A minibinder for the helix and strand of ribosomal protein uS11c

The surface that this binder covers on uS11c, a small ribosomal subunit protein of flowering plants, consists of an arginine-rich helix, the edge of a neighbouring strand and the hydrophobic side chains between them. The 67-residue binder lays its first helix against the target's helix and pairs its second strand with the target's strand.

Target sequence: MAKSISKRVLRRTGRIDSRKSARRIPKGVIHVQASFNNTIVTITDVQGRVISWSSAGTCGFRGTRRGTPFAAQTAAGNAIRAVADQGMQRAEVMIKGPGLGRDAALRAIRRSGILLSFVRDVTPMPHNGCRPPKKRRV

Starting binder: EKLMVRLSDDQMILLFRLVREYKGKGITVDIYIKEDDVYTLDIYPPSESLEDAKREFVRKVREIENQ

Structure prediction before any mutation:
Amino acid sequence: MAKSISKRVLRRTGRIDSRKSARRIPKGVIHVQASFNNTIVTITDVQGRVISWSSAGTCGFRGTRRGTPFAAQTAAGNAIRAVADQGMQRAEVMIKGPGLGRDAALRAIRRSGILLSFVRDVTPMPHNGCRPPKKRRV
Amino acid sequence: EKLMVRLSDDQMILLFRLVREYKGKGITVDIYIKEDDVYTLDIYPPSESLEDAKREFVRKVREIENQ
């Protein structure tokens, strides 16, 4: 069985050698942080290592436009493209924040074809246990 | 408590808005998705003081499902 020299050279210099250690990632976690003035989409593997991220800012939106639904859709699409190239098929979604891009990012993730298994809103919420001011301390 | 519903993508967005609203009232809902469009909602914590709010949440989920 003979192997050509060009295959060995390609393996030495190509991204193919890198991809042997960065294998296909069939499942991951998609994190959406939707603030009033930005949306950040970060995609990790199940161990929490970041595979891809994008934001409204890195997509070229500036100022108040970074908090828009369209900017969120664009950021989600960019992050998803990278993980689609690595074969991601299933994901859990963690959504945080009050911004207007929340629904748009979720819809873009849904339309991507990645099968969602779990969705959780992880936004910190005020509890009803706020201490009244002016209580005496004894 | 668990609730199972079948929802379109638009109905899922409405569900998630409702879940966030009721999180502000002290109710947590975890959403598990099976197959394409079957949603299992796990509603907690168990509490007598939250039973009216949970019942209202379930009623509103049924309203979303019927749209």

At the outset, binder Met12, Ile13 and Phe16 cover the region around target Leu106, while binder Asp9, Asp10 and Arg17 form salt bridges with target Arg110, Arg107 and Asp103, respectively. All structures and binding effects described here come from computation, not measurement. Each variant is made from the best design so far, the incumbent, and compared with it.

The binder with Arg20Lys/Tyr44Arg should bind the target more avidly than the starting design. Binder Lys20 rests against the like-charged target Arg102, as the arginine did. Binder position 44, previously without a steady contact, now brings a positive charge near target Arg120. These contacts do not explain the gain, and neither replacement can be credited alone. Both are carried forward.

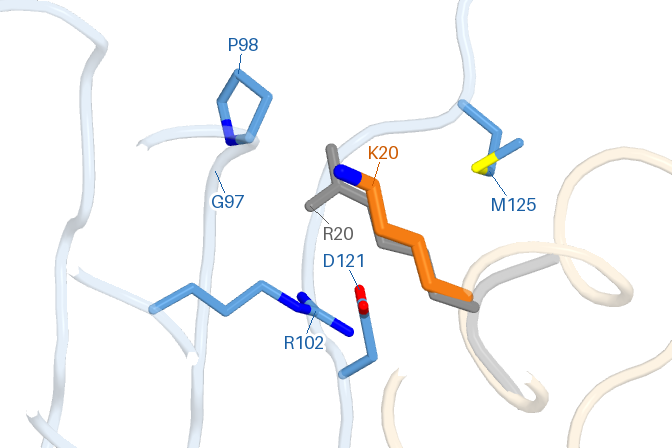
Arg20Lys near target Arg102 and Asp121, with the old side chain in gray, the new in orange and target residues in blue. These views use one predicted model apiece and draw its polar contacts as dashes; the text counts only contacts that most of the models share.

In the Ile33Leu variant, predicted binding is greatly diminished. Binder Ile33 lies against target Leu116 and Ser117 and shares a backbone hydrogen bond with Ser117; leucine keeps only the Leu116 contact. Binder Met12 also shifts from target Arg110 to Val119, and binder Asp36 loses its backbone hydrogen bond to Arg110. Branching at the beta carbon, which leucine lacks, favors an extended backbone and may hold the strands together here.

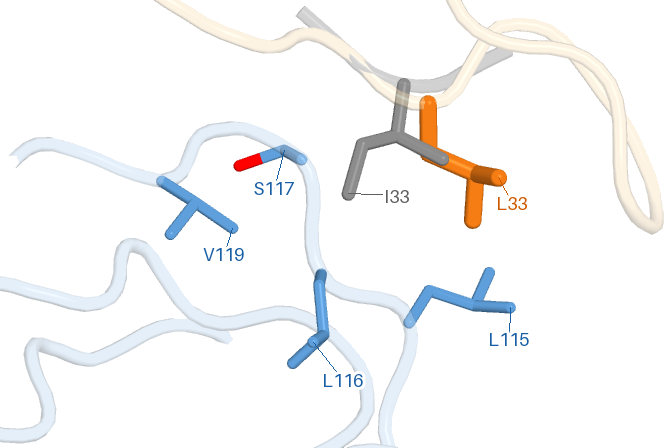
Ile33Leu beside target Leu116, Ser117 and Val119.

Ile33Gln/Asp36Tyr is predicted to bind more loosely than the incumbent. Binder Gln33 meets target Leu115 and Leu116, with its backbone pairing moved from Ser117 to Leu116. Binder Tyr36 keeps the backbone hydrogen bond to target Arg110 but cannot supply the aspartate's salt bridge. Either the altered pairing or the missing charge could be responsible.

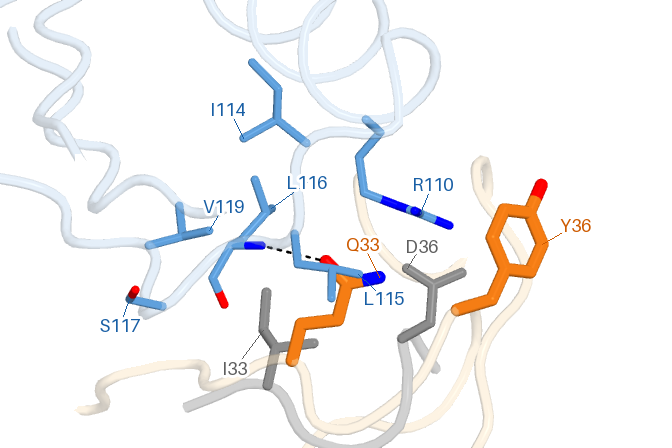
Ile33Gln/Asp36Tyr with target Arg110, Leu115, Leu116 and Ser117.

Consider Asp9Ser/Asp36Thr. Relative to the incumbent, its computed affinity is sharply lowered. Both binder aspartates form salt bridges with target Arg110, which neutral hydroxyl groups cannot reproduce. The variant cannot be placed reliably on the target, so its contacts are unknown, but the loss of negative charge around Arg110 is a plausible cause.

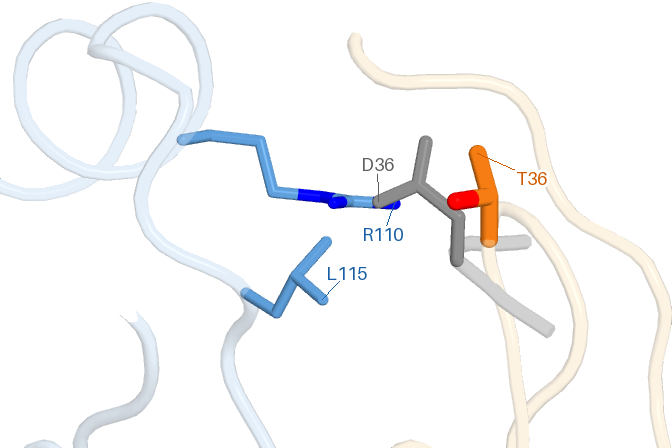
Asp36Thr near target Arg110 and Leu115, with the variant laid onto the earlier design's pose.

If Met12Val/Phe16Tyr is introduced, binding is expected to weaken greatly. In the incumbent, Met12 touches target Leu106 and Arg110, and Phe16 sits among target residues including Ile95, Leu106 and Val119. The variant docks differently, its Tyr16 meeting target Trp53 and hydrogen bonding to Thr42, and its Val12 grazing target Ile40. A shorter side chain and an added hydroxyl may together fit the original hydrophobic patch poorly.

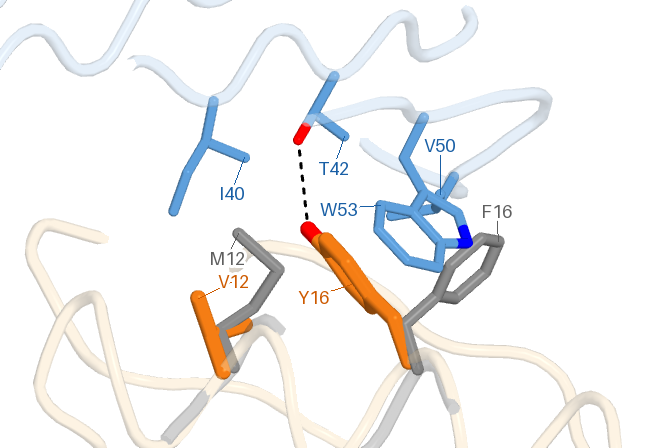
Met12Val/Phe16Tyr near target Ile40, Thr42 and Trp53, with the old binder laid onto the new pose.

The binder with Lys20His should bind more avidly than the incumbent. Binder Lys20 holds a positive charge against target Arg102. Histidine, mostly neutral and able both to donate and to accept hydrogen bonds, bonds to target Arg102 and Asp121 and touches Thr123. The relieved repulsion and new bonds apparently outweigh the polar contacts that binder Lys23 loses with target Asp121 and Thr123. His20 is carried forward.

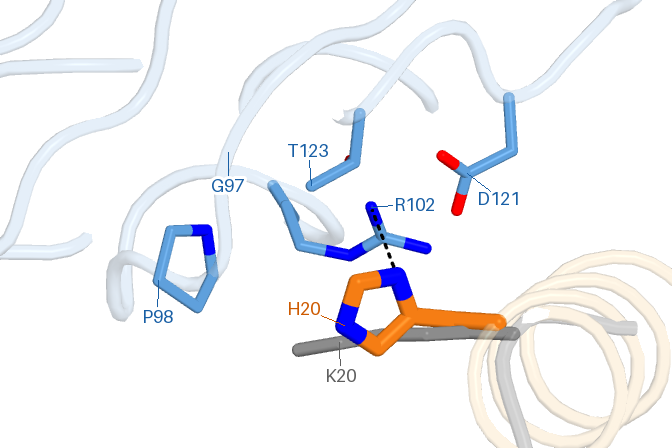
Lys20His among target Arg102, Asp121 and Thr123.

With Ile33Val, predicted binding is preserved. Valine, also beta-branched, keeps the packing against target Leu116 and Ser117 and the backbone bond to Ser117. Isoleucine's extra carbon seems dispensable, but removing it brings no clear gain, and the incumbent stays.

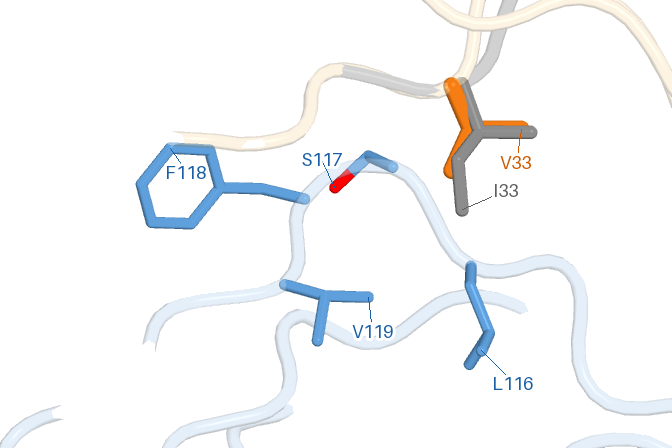
Ile33Val beside target Leu116 and Ser117.

Ile33Val/Lys34Glu is predicted to be indistinguishable from the incumbent. Binder Val33 again retains the strand contacts, and binder position 34 has no steady partner with either charge, which probably explains why the reversal is tolerated. Neither replacement is kept.

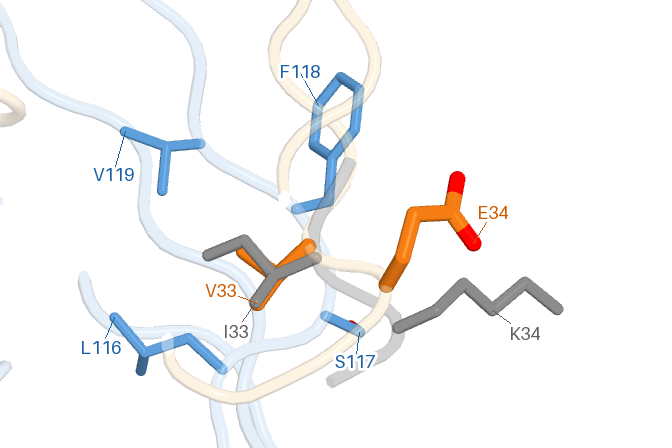
Ile33Val/Lys34Glu with target residues Leu116 to Val119.

Consider Met12Phe/Phe16Met. Relative to the incumbent, modelled affinity is raised. Binder position 12 keeps its contact with target Arg110 and trades Leu106 for Val119. Binder Met16 retains target Leu106, Val119 and a backbone hydrogen bond to Arg102, while giving up Ile95, Arg120 and Asp121. Binder His20 also reaches target Pro98. Moving the ring one helical turn, with flexible methionine in its former place, may fit the patch better, although the separate contributions are unknown. Both replacements enter the incumbent.

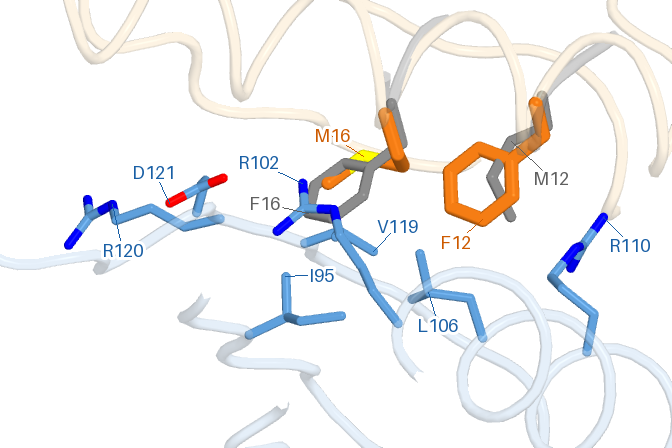
Met12Phe/Phe16Met with target Ile95, Arg102, Leu106, Arg110 and Val119.

If Tyr32Asn is introduced, binding is expected to stay about the same. Binder Tyr32 leans on target Phe118, whereas the smaller asparagine only brushes Ser117 and Phe118. This aromatic contact appears to contribute little, and the incumbent is unchanged.

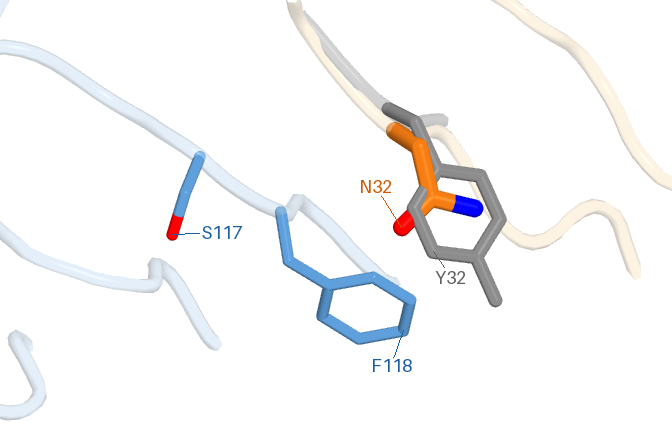
Tyr32Asn beside target Ser117 and Phe118.

The binder with Tyr39Trp should bind less avidly than the incumbent. Binder Tyr39 hydrogen bonds to target Arg110. Tryptophan lies against that arginine instead, and binder Asp36 loses its salt bridge and backbone hydrogen bond to it. The larger ring probably disturbs this polar arrangement, at a cost that a new contact between binder Phe12 and target Leu106 does not repay.

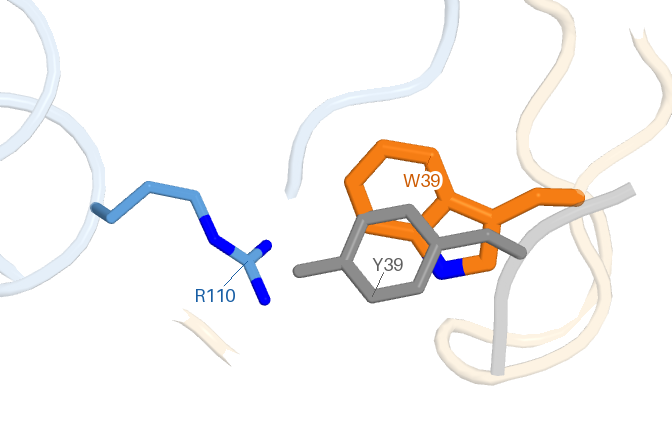
Tyr39Trp beside target Arg110.

When Ile33Val is made in the present incumbent, computed binding is again preserved. The contacts with target Leu116 and Ser117 persist, suggesting that the changes in the binder's helix have not altered what its strand needs. The incumbent keeps Ile33.

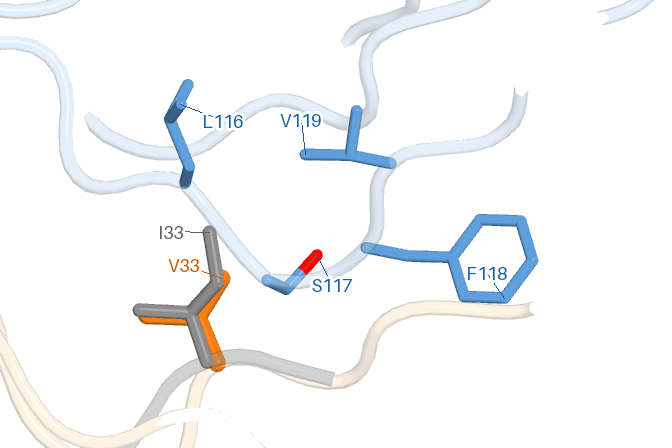
Ile33Val with target Leu116, Ser117, Phe118 and Val119.

Phe12Asn/Gly24Glu is predicted to bind far more loosely than the incumbent. Binder Asn12 still touches target Arg110 but no longer reaches Val119. Binder Glu24 rests on target Met125, which glycine scarcely met, and binder Arg17 loses its packing against target Asp103. A small polar group in the hydrophobic patch is the likelier cause, though the glutamate cannot be excluded.

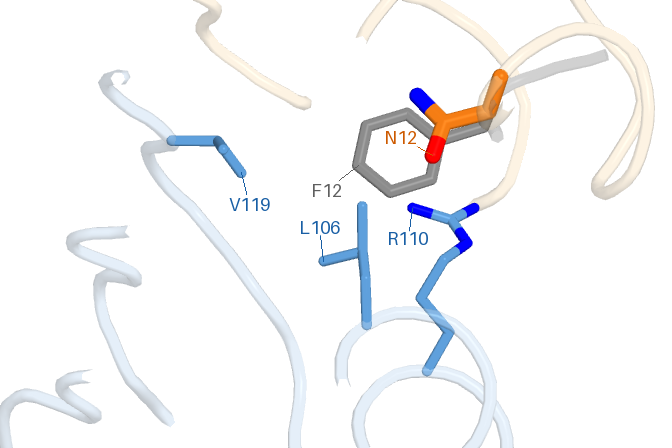
Phe12Asn among target Leu106, Arg110 and Val119.

Consider Ile33Val/Tyr39Phe. Its predicted affinity is neither clearly raised nor lowered. Binder Val33 maintains the strand pairing, while binder Phe39 lacks the hydroxyl that bonded to target Arg110 and hardly reaches it. Binder Arg17 also stops packing against target Asp103. These losses seem tolerable, and the incumbent stands.

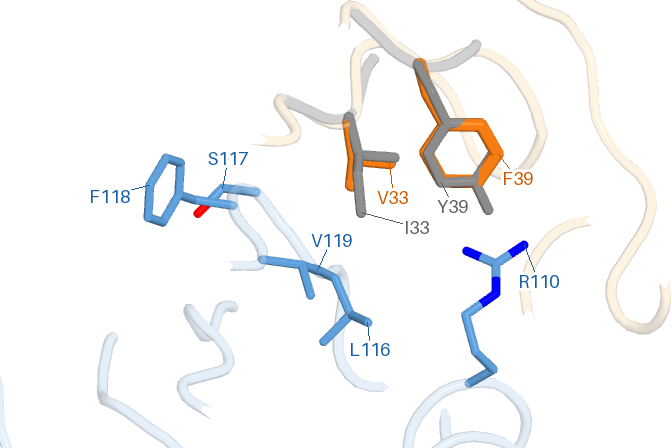
Ile33Val/Tyr39Phe with target Arg110, Leu116 and Ser117.

If Tyr39Phe is introduced alone, binding is expected to remain much the same, and the replacement is not kept. The hydrogen bond to target Arg110 disappears, but binder Asp36 retains its contacts. This supports the inference that tryptophan's penalty comes from its bulk rather than from the missing hydroxyl.

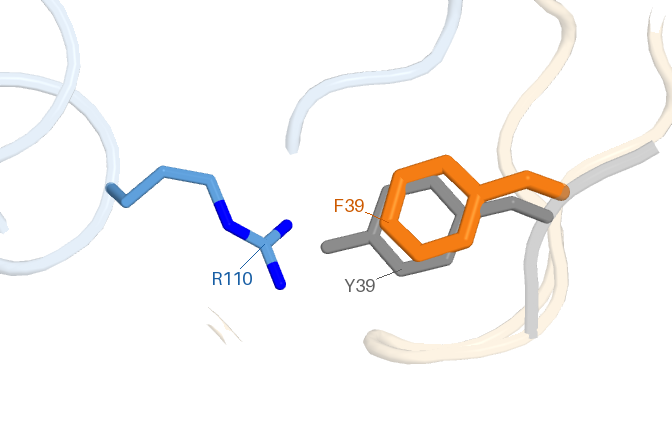
Tyr39Phe beside target Arg110.

The binder with Tyr32Asn/Ile33Val should bind about as avidly as the incumbent. Binder Asn32 largely lets go of target Phe118, while binder Val33 holds the backbone bond to target Ser117. The replacements behave together as they do apart, and neither is adopted.

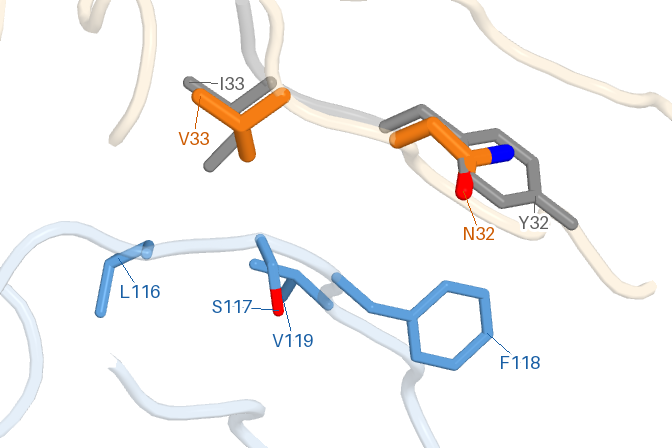
Tyr32Asn/Ile33Val with target Leu116, Ser117 and Phe118.

The best design overall carries Met12Phe/Phe16Met/Arg20His/Tyr44Arg relative to the start. It is predicted to bind far more strongly than the starting binder, and its interface is modelled with confidence.

Final binder: EKLMVRLSDDQFILLMRLVHEYKGKGITVDIYIKEDDVYTLDIRPPSESLEDAKREFVRKVREIENQ

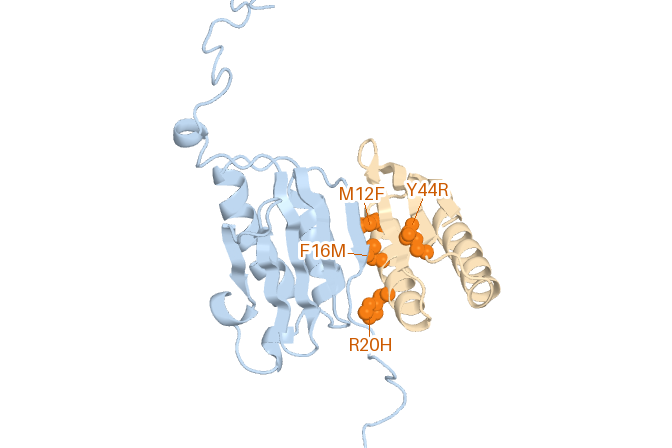
The whole final complex, with the target in pale blue, the binder in pale orange and side chains that differ from the start as orange spheres.

Against this target, the predictions favor large nonpolar side chains at binder positions 12 and 16, over target Leu106 and Val119, with Phe12 and Met16 the best pair tried. At binder position 20 they favor histidine, which can hydrogen bond to target Arg102 and Asp121, over positively charged lysine. They also favor beta-branched isoleucine or valine at binder position 33, paired with target Ser117, and aspartates at binder positions 9 and 36 around target Arg110, although the aspartates are tested only in combined replacements. The binder's Tyr32 ring, Lys34 charge and Tyr39 hydroxyl appear negotiable. The changes to avoid, by these predictions, are leucine at binder position 33, tryptophan at 39, and combinations that make the hydrophobic pair more polar or strip negative charge from around target Arg110.